# A nanobody against Ectocarpus SUMO

An arginine sits in a surface loop of the small ubiquitin-like modifier (SUMO) from Ectocarpus, flanked by small residues and close to several acidic ones. This patch is the site for our nanobody. Every structure and binding effect here is computed, and none is measured.

Target sequence: MPPPSRFAYEIRCTGEETYFKVKKTTRMEKVFTTYASRKGVSVSALRFLLDGSRVGAEDTPTSLELEDQDQIDCMLEQQGG

Starting nanobody: EVQLVESGGGQVETGGSLRLSCQASGSTSSINIMAWFRQRPGKEREFVATINLNKGKTTYGSSVKGRFTISRDNAKSTVYLQMNSLKPEDTAVYYCYARAVYGVSWGQGTQVTVSS

Backbone model:
Amino acid sequence: MPPPSRFAYEIRCTGEETYFKVKKTTRMEKVFTTYASRKGVSVSALRFLLDGSRVGAEDTPTSLELEDQDQIDCMLEQQGG
Amino acid sequence: EVQLVESGGGQVETGGSLRLSCQASGSTSSINIMAWFRQRPGKEREFVATINLNKGKTTYGSSVKGRFTISRDNAKSTVYLQMNSLKPEDTAVYYCYARAVYGVSWGQGTQVTVSS
């Protein structure tokens, strides 16, 4: 399948990949809440990282300067993390 | 942890200018991004401008591009938002925001009121 040509962003959590197509103004909270719901977990149990730094709920693809095919990593929330 | 304190808000007439400041303290060397968001009456907080410390790039929301300029003073861990050609729809509480390795931080906000 060809790669998405729009604002498609990849979220990876422990060997799983999920793609989202969203507007550049979409709050990442909506993306993360949708992702957590699909995985059957609370969004508070997850943390999301871009280039090793936390992504805030109110960030948008614009505020993060996301490019097509950028990857957001998803990890379990941990102490000291 | 990172603490952010905004200043420079106030009342200004349409067409006027204001400059906001945000001083970061604490573990400031871990900050990757500093930004301004705003919350207009009755609306959700929205992105205004960001400066990416790792890439050196600035980015603006479409409603403020060409009118607002984000900049910083690395020696003092201070970020500025120069707001020109202000309009009544720019009336909002403006929040400083920092994204660091360990988490994100918000300031308490500063009110900007643009009168007609």
């Amino acid at each position: 399948m060809p790669p998405p040509s729009r604002f498609a962003y990849e979220i990876r959590c422990t060997g799983e990949e999920t793609y989202f197509k969203v507007k550049k103004t979409t709050r990442m909270e909506k993306v993360f809440t949708t992702y957590a719901s699909r995985k059957g977990v609370s969004v508070s149990a997850l943390r999301f990282l871009l280039d090793g730094s936390r992504v805030g709920a109110e960030d948008t693809p614009t505020s993060l300067e996301l490019e097509d095919q950028d990857q957001i990593d998803c990890m379990l929330e941990q102490q000291g993390g | 942890e990172v603490q952010l304190v905004e200043s420079g808000g106030g009342q200004v007439e349409t067409g006027g200018s204001l400059r906001l400041s945000c001083q970061a303290s604490g573990s400031t060397s871990s900050i990757n991004i500093m930004a301004w968001f705003r919350q207009r009456p009755g609306k959700e907080r929205e992105f205004v401008a960001t400066i990416n410390l790792n890439k050196g790039k600035t980015t603006y929301g479409s409603s403020v591009k060409g009118r607002f300029t984000i900049s910083r003073d690395n020696a003092k861990s201070t970020v500025y938002l120069q707001m020109n050609s202000l309009k009544p729809e720019d009336t909002a509480v403006y929040y400083c925001y920092a994204r660091a390795v360990y988490g994100v931080s918000w300031g308490q906000g500063t009110q900007v009121t643009v009168s007609s």

Numbering is sequential along each chain, not by an antibody scheme. Each variant is built on, and compared with, the best design so far, called the template.

At the start, the binder's CDR3 loop meets that arginine, the target's Arg54, while CDR1 reaches the target's Ser53 and CDR2 its Glu65. The framework touches the target's Arg27, Glu58, Thr62 and Ser63.

## CDR2 and the target's Glu65

Problem: What does swapping the binder's Asn52 to His do in CDR2?

Solution: The variant is predicted to bind better and becomes the template. Asn52 only grazes the target's Glu65, whereas histidine hydrogen-bonds to it, probably helped by its longer reach. The binder's Thr59 also gains packing against that glutamate.

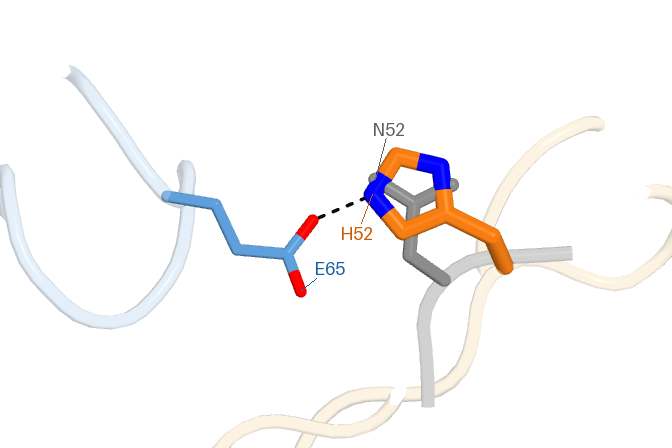
Asn52 to His beside the target's Glu65, with the old side chain gray, the new one orange and target residues blue. Dashes in these pictures mark polar contacts in a single prediction; the text goes by what most predictions agree on, which may be fewer bonds.

Problem: How about His52 to Tyr, together with Tyr102 to Gln in CDR3?

Solution: Computed binding drops sharply, and no reliable pose emerges. In the template, His52 bonds to the target's Glu65 and the Tyr102 backbone to its Arg54. Tyrosine may be too long for position 52, but either swap could be responsible.

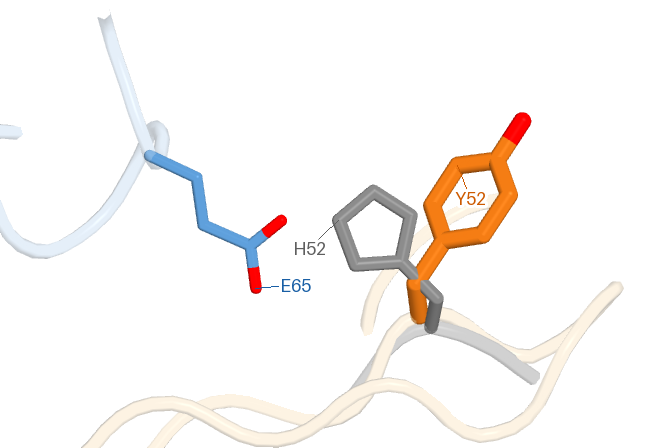
His52 to Tyr, with the target's Glu65.

## The target's loop from Ser53 to Asp59

Problem: What follows from Thr59 to Gly in CDR2, plus Tyr97 to Met and Arg99 to Lys in CDR3?

Solution: The modelled interface deteriorates badly, leaving the binder's position uncertain. In the template, Thr59 hydrogen-bonds to the target's Glu65, Tyr97 to its Asp59 and Gly56 backbone, and Arg99 to its Arg54 backbone. Both hydroxyls disappear, and lysine keeps arginine's charge without its broad hydrogen-bonding head.

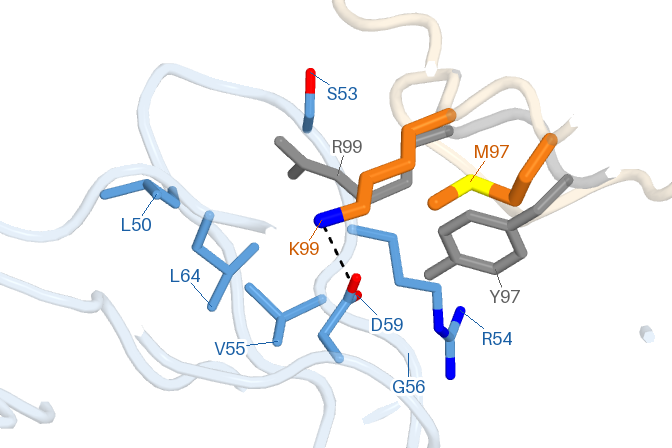
Arg99 to Lys and Tyr97 to Met, with target residues including Arg54, Gly56, Asp59 and Leu64.

Problem: What happens in CDR1 with Asn32 to Gly?

Solution: This swap is predicted to destabilize the complex. Asn32 hydrogen-bonds to the target's Ser53, while glycine makes no lasting contact. The lost bond is the likely cost.

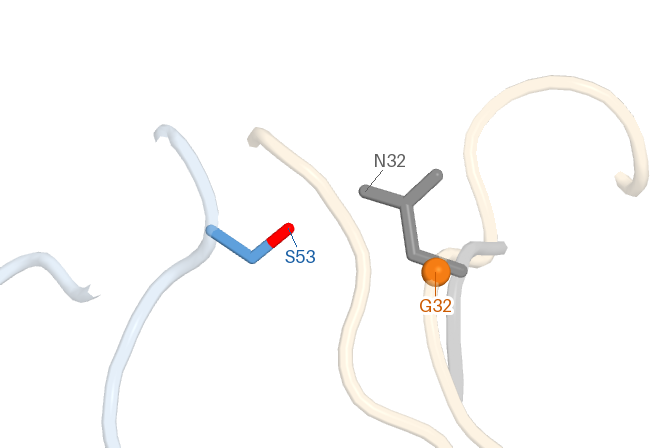
Asn32 to Gly, with the target's Ser53.

Problem: How does Thr58 to Asp in CDR2 combine with Tyr97 to Gly and Gly103 to Arg in CDR3?

Solution: The variant is predicted to bind far worse and cannot be placed with confidence. Thr58 and Gly103 only brush the target's Glu65 and Arg54, respectively, but each swap puts like charges close together. Removing Tyr97's ring and hydroxyl from the target's Asp59 is another plausible cause.

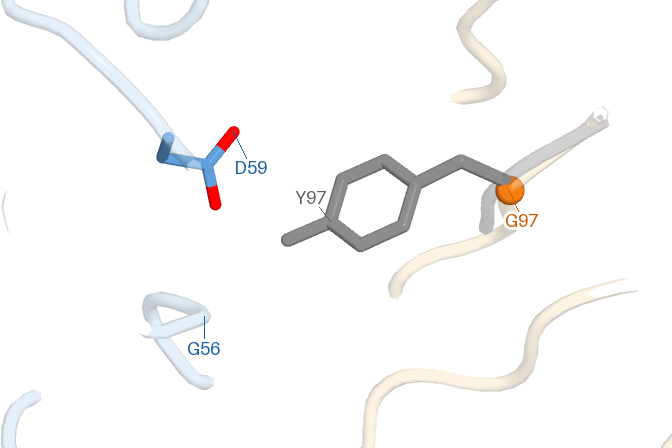
Tyr97 to Gly, overlaid on the template's pose, with the target's Gly56 and Asp59.

Problem: What about Thr59 to Ser, Arg99 to Leu and, also in CDR3, Val104 to Thr?

Solution: Computed binding falls steeply, with no dependable pose. Serine lacks the methyl that may help Thr59 pack against the target's Glu65, and leucine cannot reproduce Arg99's side-chain hydrogen bond. Threonine adds polarity where Val104 rests on the target's Arg54 and Gly56. These effects cannot be separated.

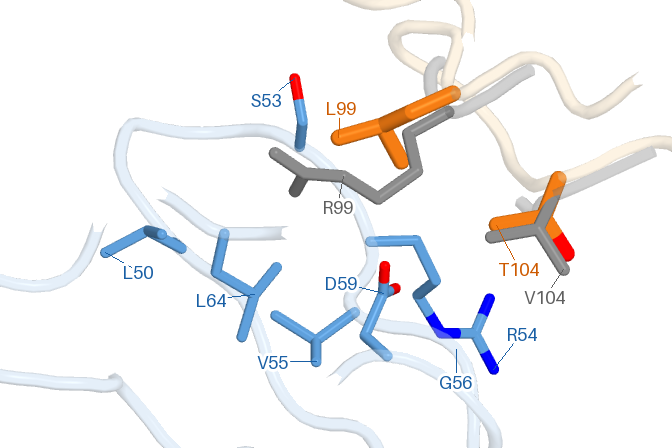
Arg99 to Leu and Val104 to Thr, overlaid on the template's pose, with target residues including Arg54, Gly56 and Leu64.

Problem: What comes of Thr58 to Ser, with Ala100 to Pro and Tyr102 to Pro in CDR3?

Solution: The trio is predicted to destabilize the complex severely, and no convincing arrangement is found. Ala100 and Tyr102 both use their backbones to bond with the target's Arg54. Proline has no amide hydrogen and restricts backbone shape, so it seems a likelier cause than trimming the peripheral Thr58.

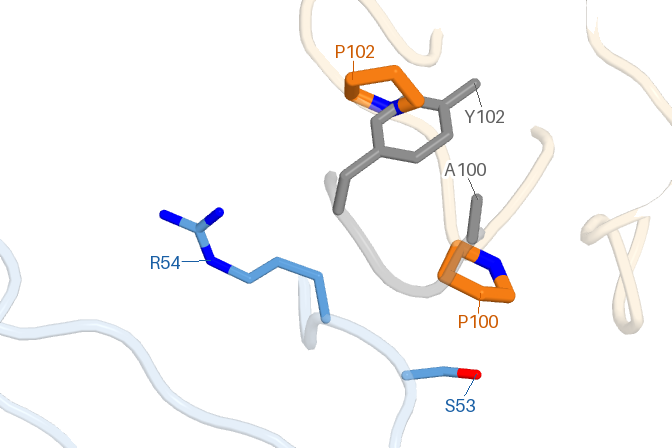
Ala100 to Pro and Tyr102 to Pro, overlaid on the template's pose, with the target's Ser53 and Arg54.

## The flanks of the site

Problem: What does Val104 to Ile do on its own?

Solution: Computed binding goes down. Isoleucine packs against the same target residues, Arg54 and Gly56, and the binder's Lys57 even gains a salt bridge to the target's Glu65. The contacts do not explain the decline.

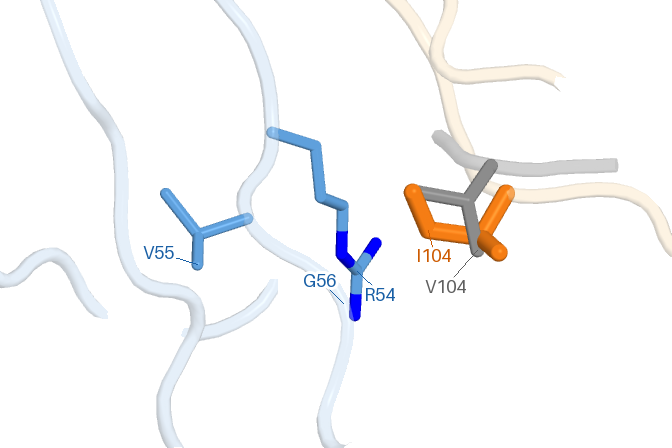
Val104 to Ile, with the target's Arg54, Val55 and Gly56.

Problem: How does the binder respond to Lys57 to Glu in CDR2 and Ala100 to Thr?

Solution: It is predicted to bind much worse, without a trustworthy pose. Lys57 lies against the target's Glu65, which could repel a glutamate. Threonine's branched side chain might also disturb the backbone bond between position 100 and the target's Arg54.

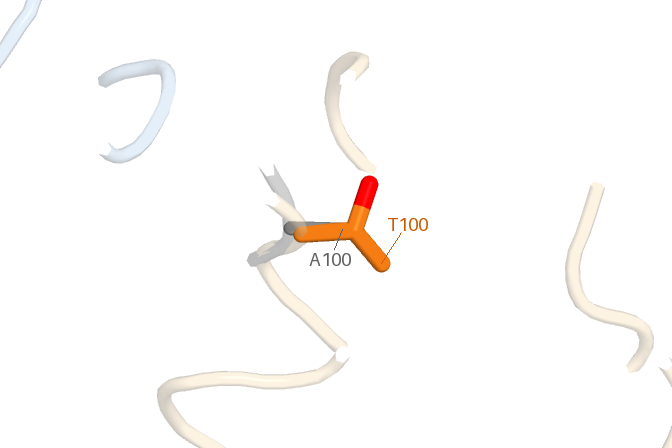
Ala100 to Thr, overlaid on the template's pose, with no target residue near enough to draw.

Problem: What if Asn32 goes to Asp?

Solution: The modelled interface deteriorates drastically, and the pose becomes unreliable. Aspartate matches asparagine in size, but trades a hydrogen-bond donor for a negative charge beside the target's Ser53. Repulsion from the target's nearby Asp51 may explain why it fares even worse than glycine.

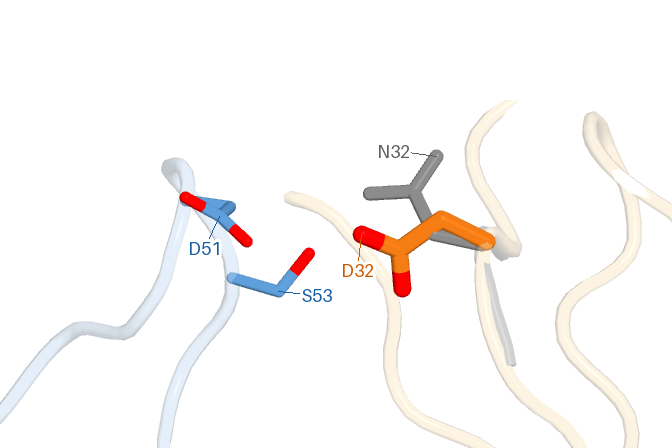
Asn32 to Asp, overlaid on the template's pose, with the target's Asp51 and Ser53.

## CDR3 and its neighbouring loops

Problem: What is the effect of Tyr97 to Trp with Arg99 to Ile?

Solution: The pair is predicted to destabilize the complex greatly, leaving no clear binding position. Tryptophan is bulkier and lacks the hydroxyl tyrosine offers the target's Asp59. Isoleucine might suit the target's Leu64, but its side chain cannot bond to the target's Arg54 backbone.

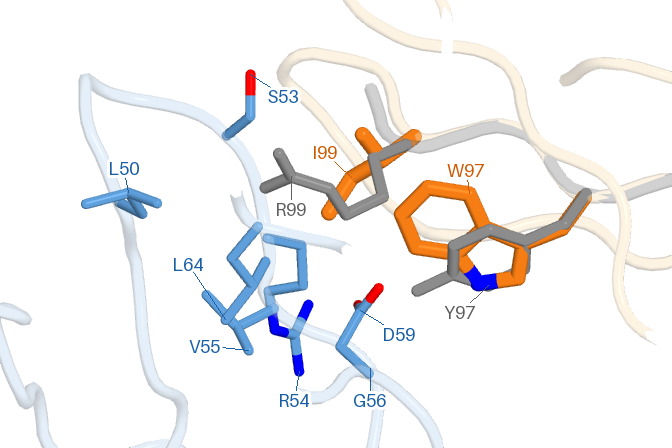
Arg99 to Ile and Tyr97 to Trp, overlaid on the template's pose, with target residues including Arg54, Asp59 and Leu64.

Problem: What about Tyr97 to Asn, Ala100 to Asp and Gly103 to Asp?

Solution: Computed binding plunges, and the placement is doubtful. Aspartates could in principle pair with the target's Arg54, but Ala100 meets it backbone to backbone and Gly103 hardly reaches it. Asparagine is also probably too short to replace Tyr97 at the target's Asp59.

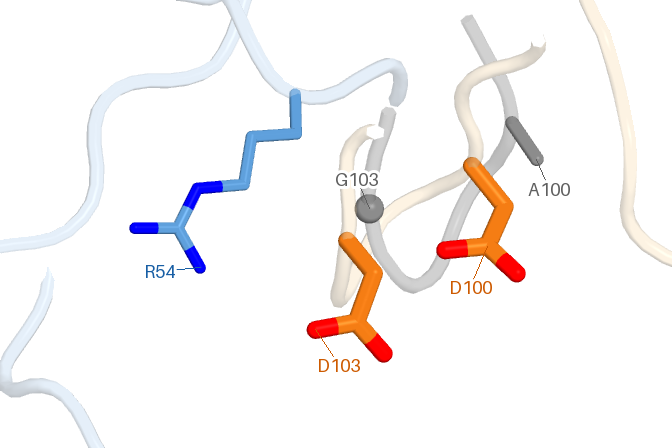
Ala100 to Asp and Gly103 to Asp, with the target's Arg54.

Problem: How do Ile33 to Asn in CDR1, and Ala100 to Gly and Val101 to Ile in CDR3, work together?

Solution: The modelled interface improves, and all three swaps enter the template. Asn33 grazes the target's Glu65, where isoleucine had no steady contact. Gly100 keeps the backbone bond to the target's Arg54, and Ile101, like valine, touches that loop only lightly. The binder's Arg99 gains packing on the target's Arg54, although His52 loses its bond to the target's Glu65. Glycine may let CDR3 settle closer, but no single swap can be credited.

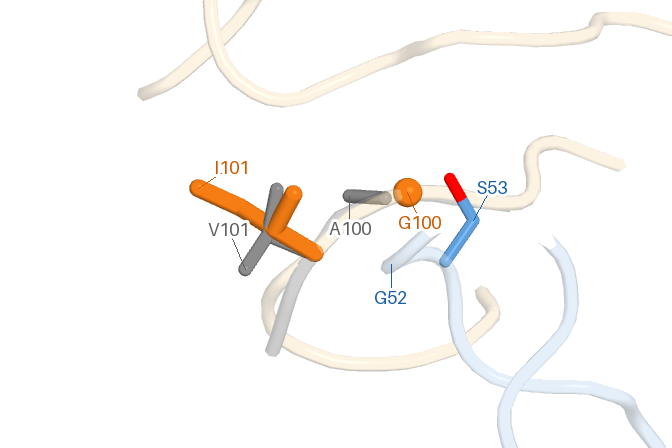
Val101 to Ile and Ala100 to Gly, with the target's Gly52 and Ser53.

Problem: What results from Arg99 to Asn, Gly100 to Ser and Ile101 to Asp?

Solution: This variant is predicted to bind far worse, and its pose is unresolved. Asparagine probably cannot span the target's Arg54 and Leu64 as Arg99 does. Serine may constrain the backbone-bonding position 100, while aspartate brings charge to a light contact with the target's Gly52 and Ser53.

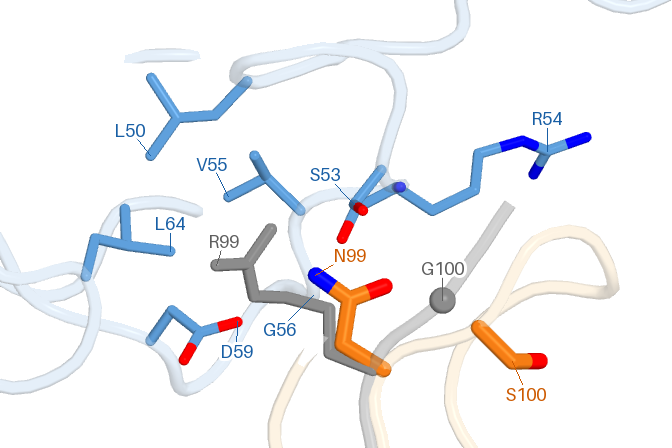
Arg99 to Asn and Gly100 to Ser, overlaid on the template's pose, with target residues including Arg54 and Leu64.

Problem: What happens with Lys57 to His and Tyr102 to Asp?

Solution: Computed binding goes up, and both swaps join the template. His57 only brushes the target's Glu65, where lysine packed against it. Asp102, like the tyrosine it replaces, just reaches the target's Arg54. Attraction between those opposite charges might help, but no salt bridge appears, and the contacts leave the gain unexplained.

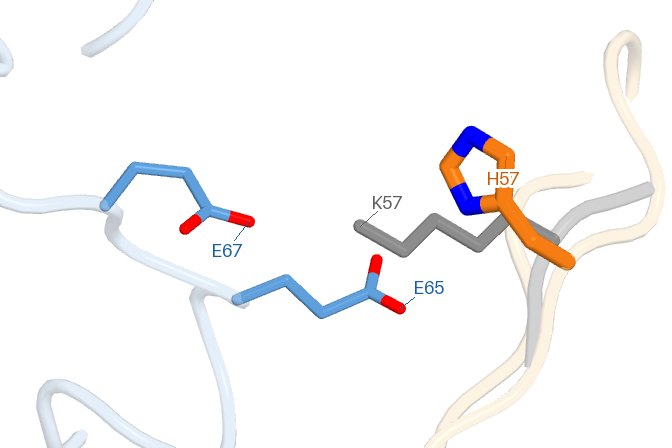
Lys57 to His, with the target's Glu65 and Glu67.

Problem: What does returning Ile101 to Val do?

Solution: Computed binding is essentially unchanged, so the template keeps isoleucine. Both side chains skim the target's Gly52, Ser53 and Arg54, suggesting that the extra carbon matters little.

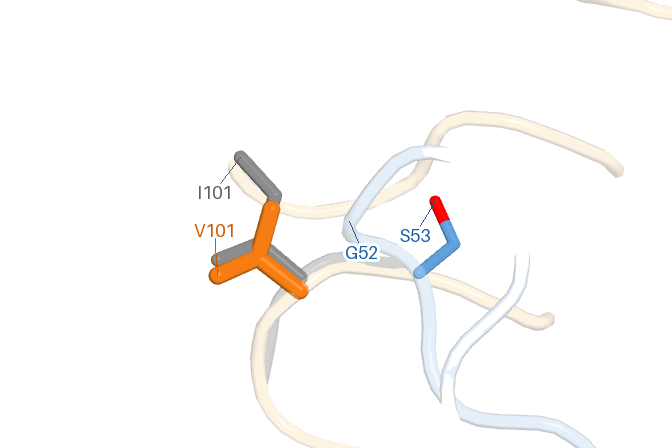
Ile101 to Val, with the target's Gly52 and Ser53.

## The whole interface

The best design carries Asn33, His52, His57, Gly100, Ile101 and Asp102. It is predicted to bind far better than the starting nanobody, with moderate confidence in the modelled interface.

Final nanobody: EVQLVESGGGQVETGGSLRLSCQASGSTSSINNMAWFRQRPGKEREFVATIHLNKGHTTYGSSVKGRFTISRDNAKSTVYLQMNSLKPEDTAVYYCYARGIDGVSWGQGTQVTVSS

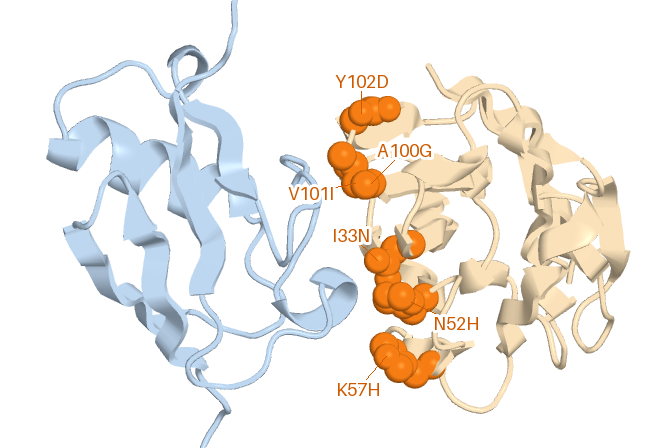
The final complex, with the target pale blue, the binder pale orange and side chains that differ from the start as orange spheres.

The predictions favor a binder that hydrogen-bonds along the target's Arg54 loop. Keep Arg99 for that loop's backbone and the target's Leu64, Tyr97 for its Asp59, and Thr59 for its Glu65. Position 100 appears to want a very small residue that preserves the backbone bond. All these positions change only alongside others, so their individual importance is inferred.

Single swaps favor a neutral amide at binder position 32, histidine over asparagine at 52, and valine over isoleucine at 104. Position 101 accepts either valine or isoleucine. In the untested framework, the binder's Glu44 pairs with the target's Arg27, Arg45 and Trp106 meet its Glu58, and Phe47 covers its Thr62 and Ser63.

The predictions argue against aspartate at binder position 32 and, less directly, against acidic residues facing the target's Glu65, prolines in CDR3, and replacing Tyr97 or Arg99.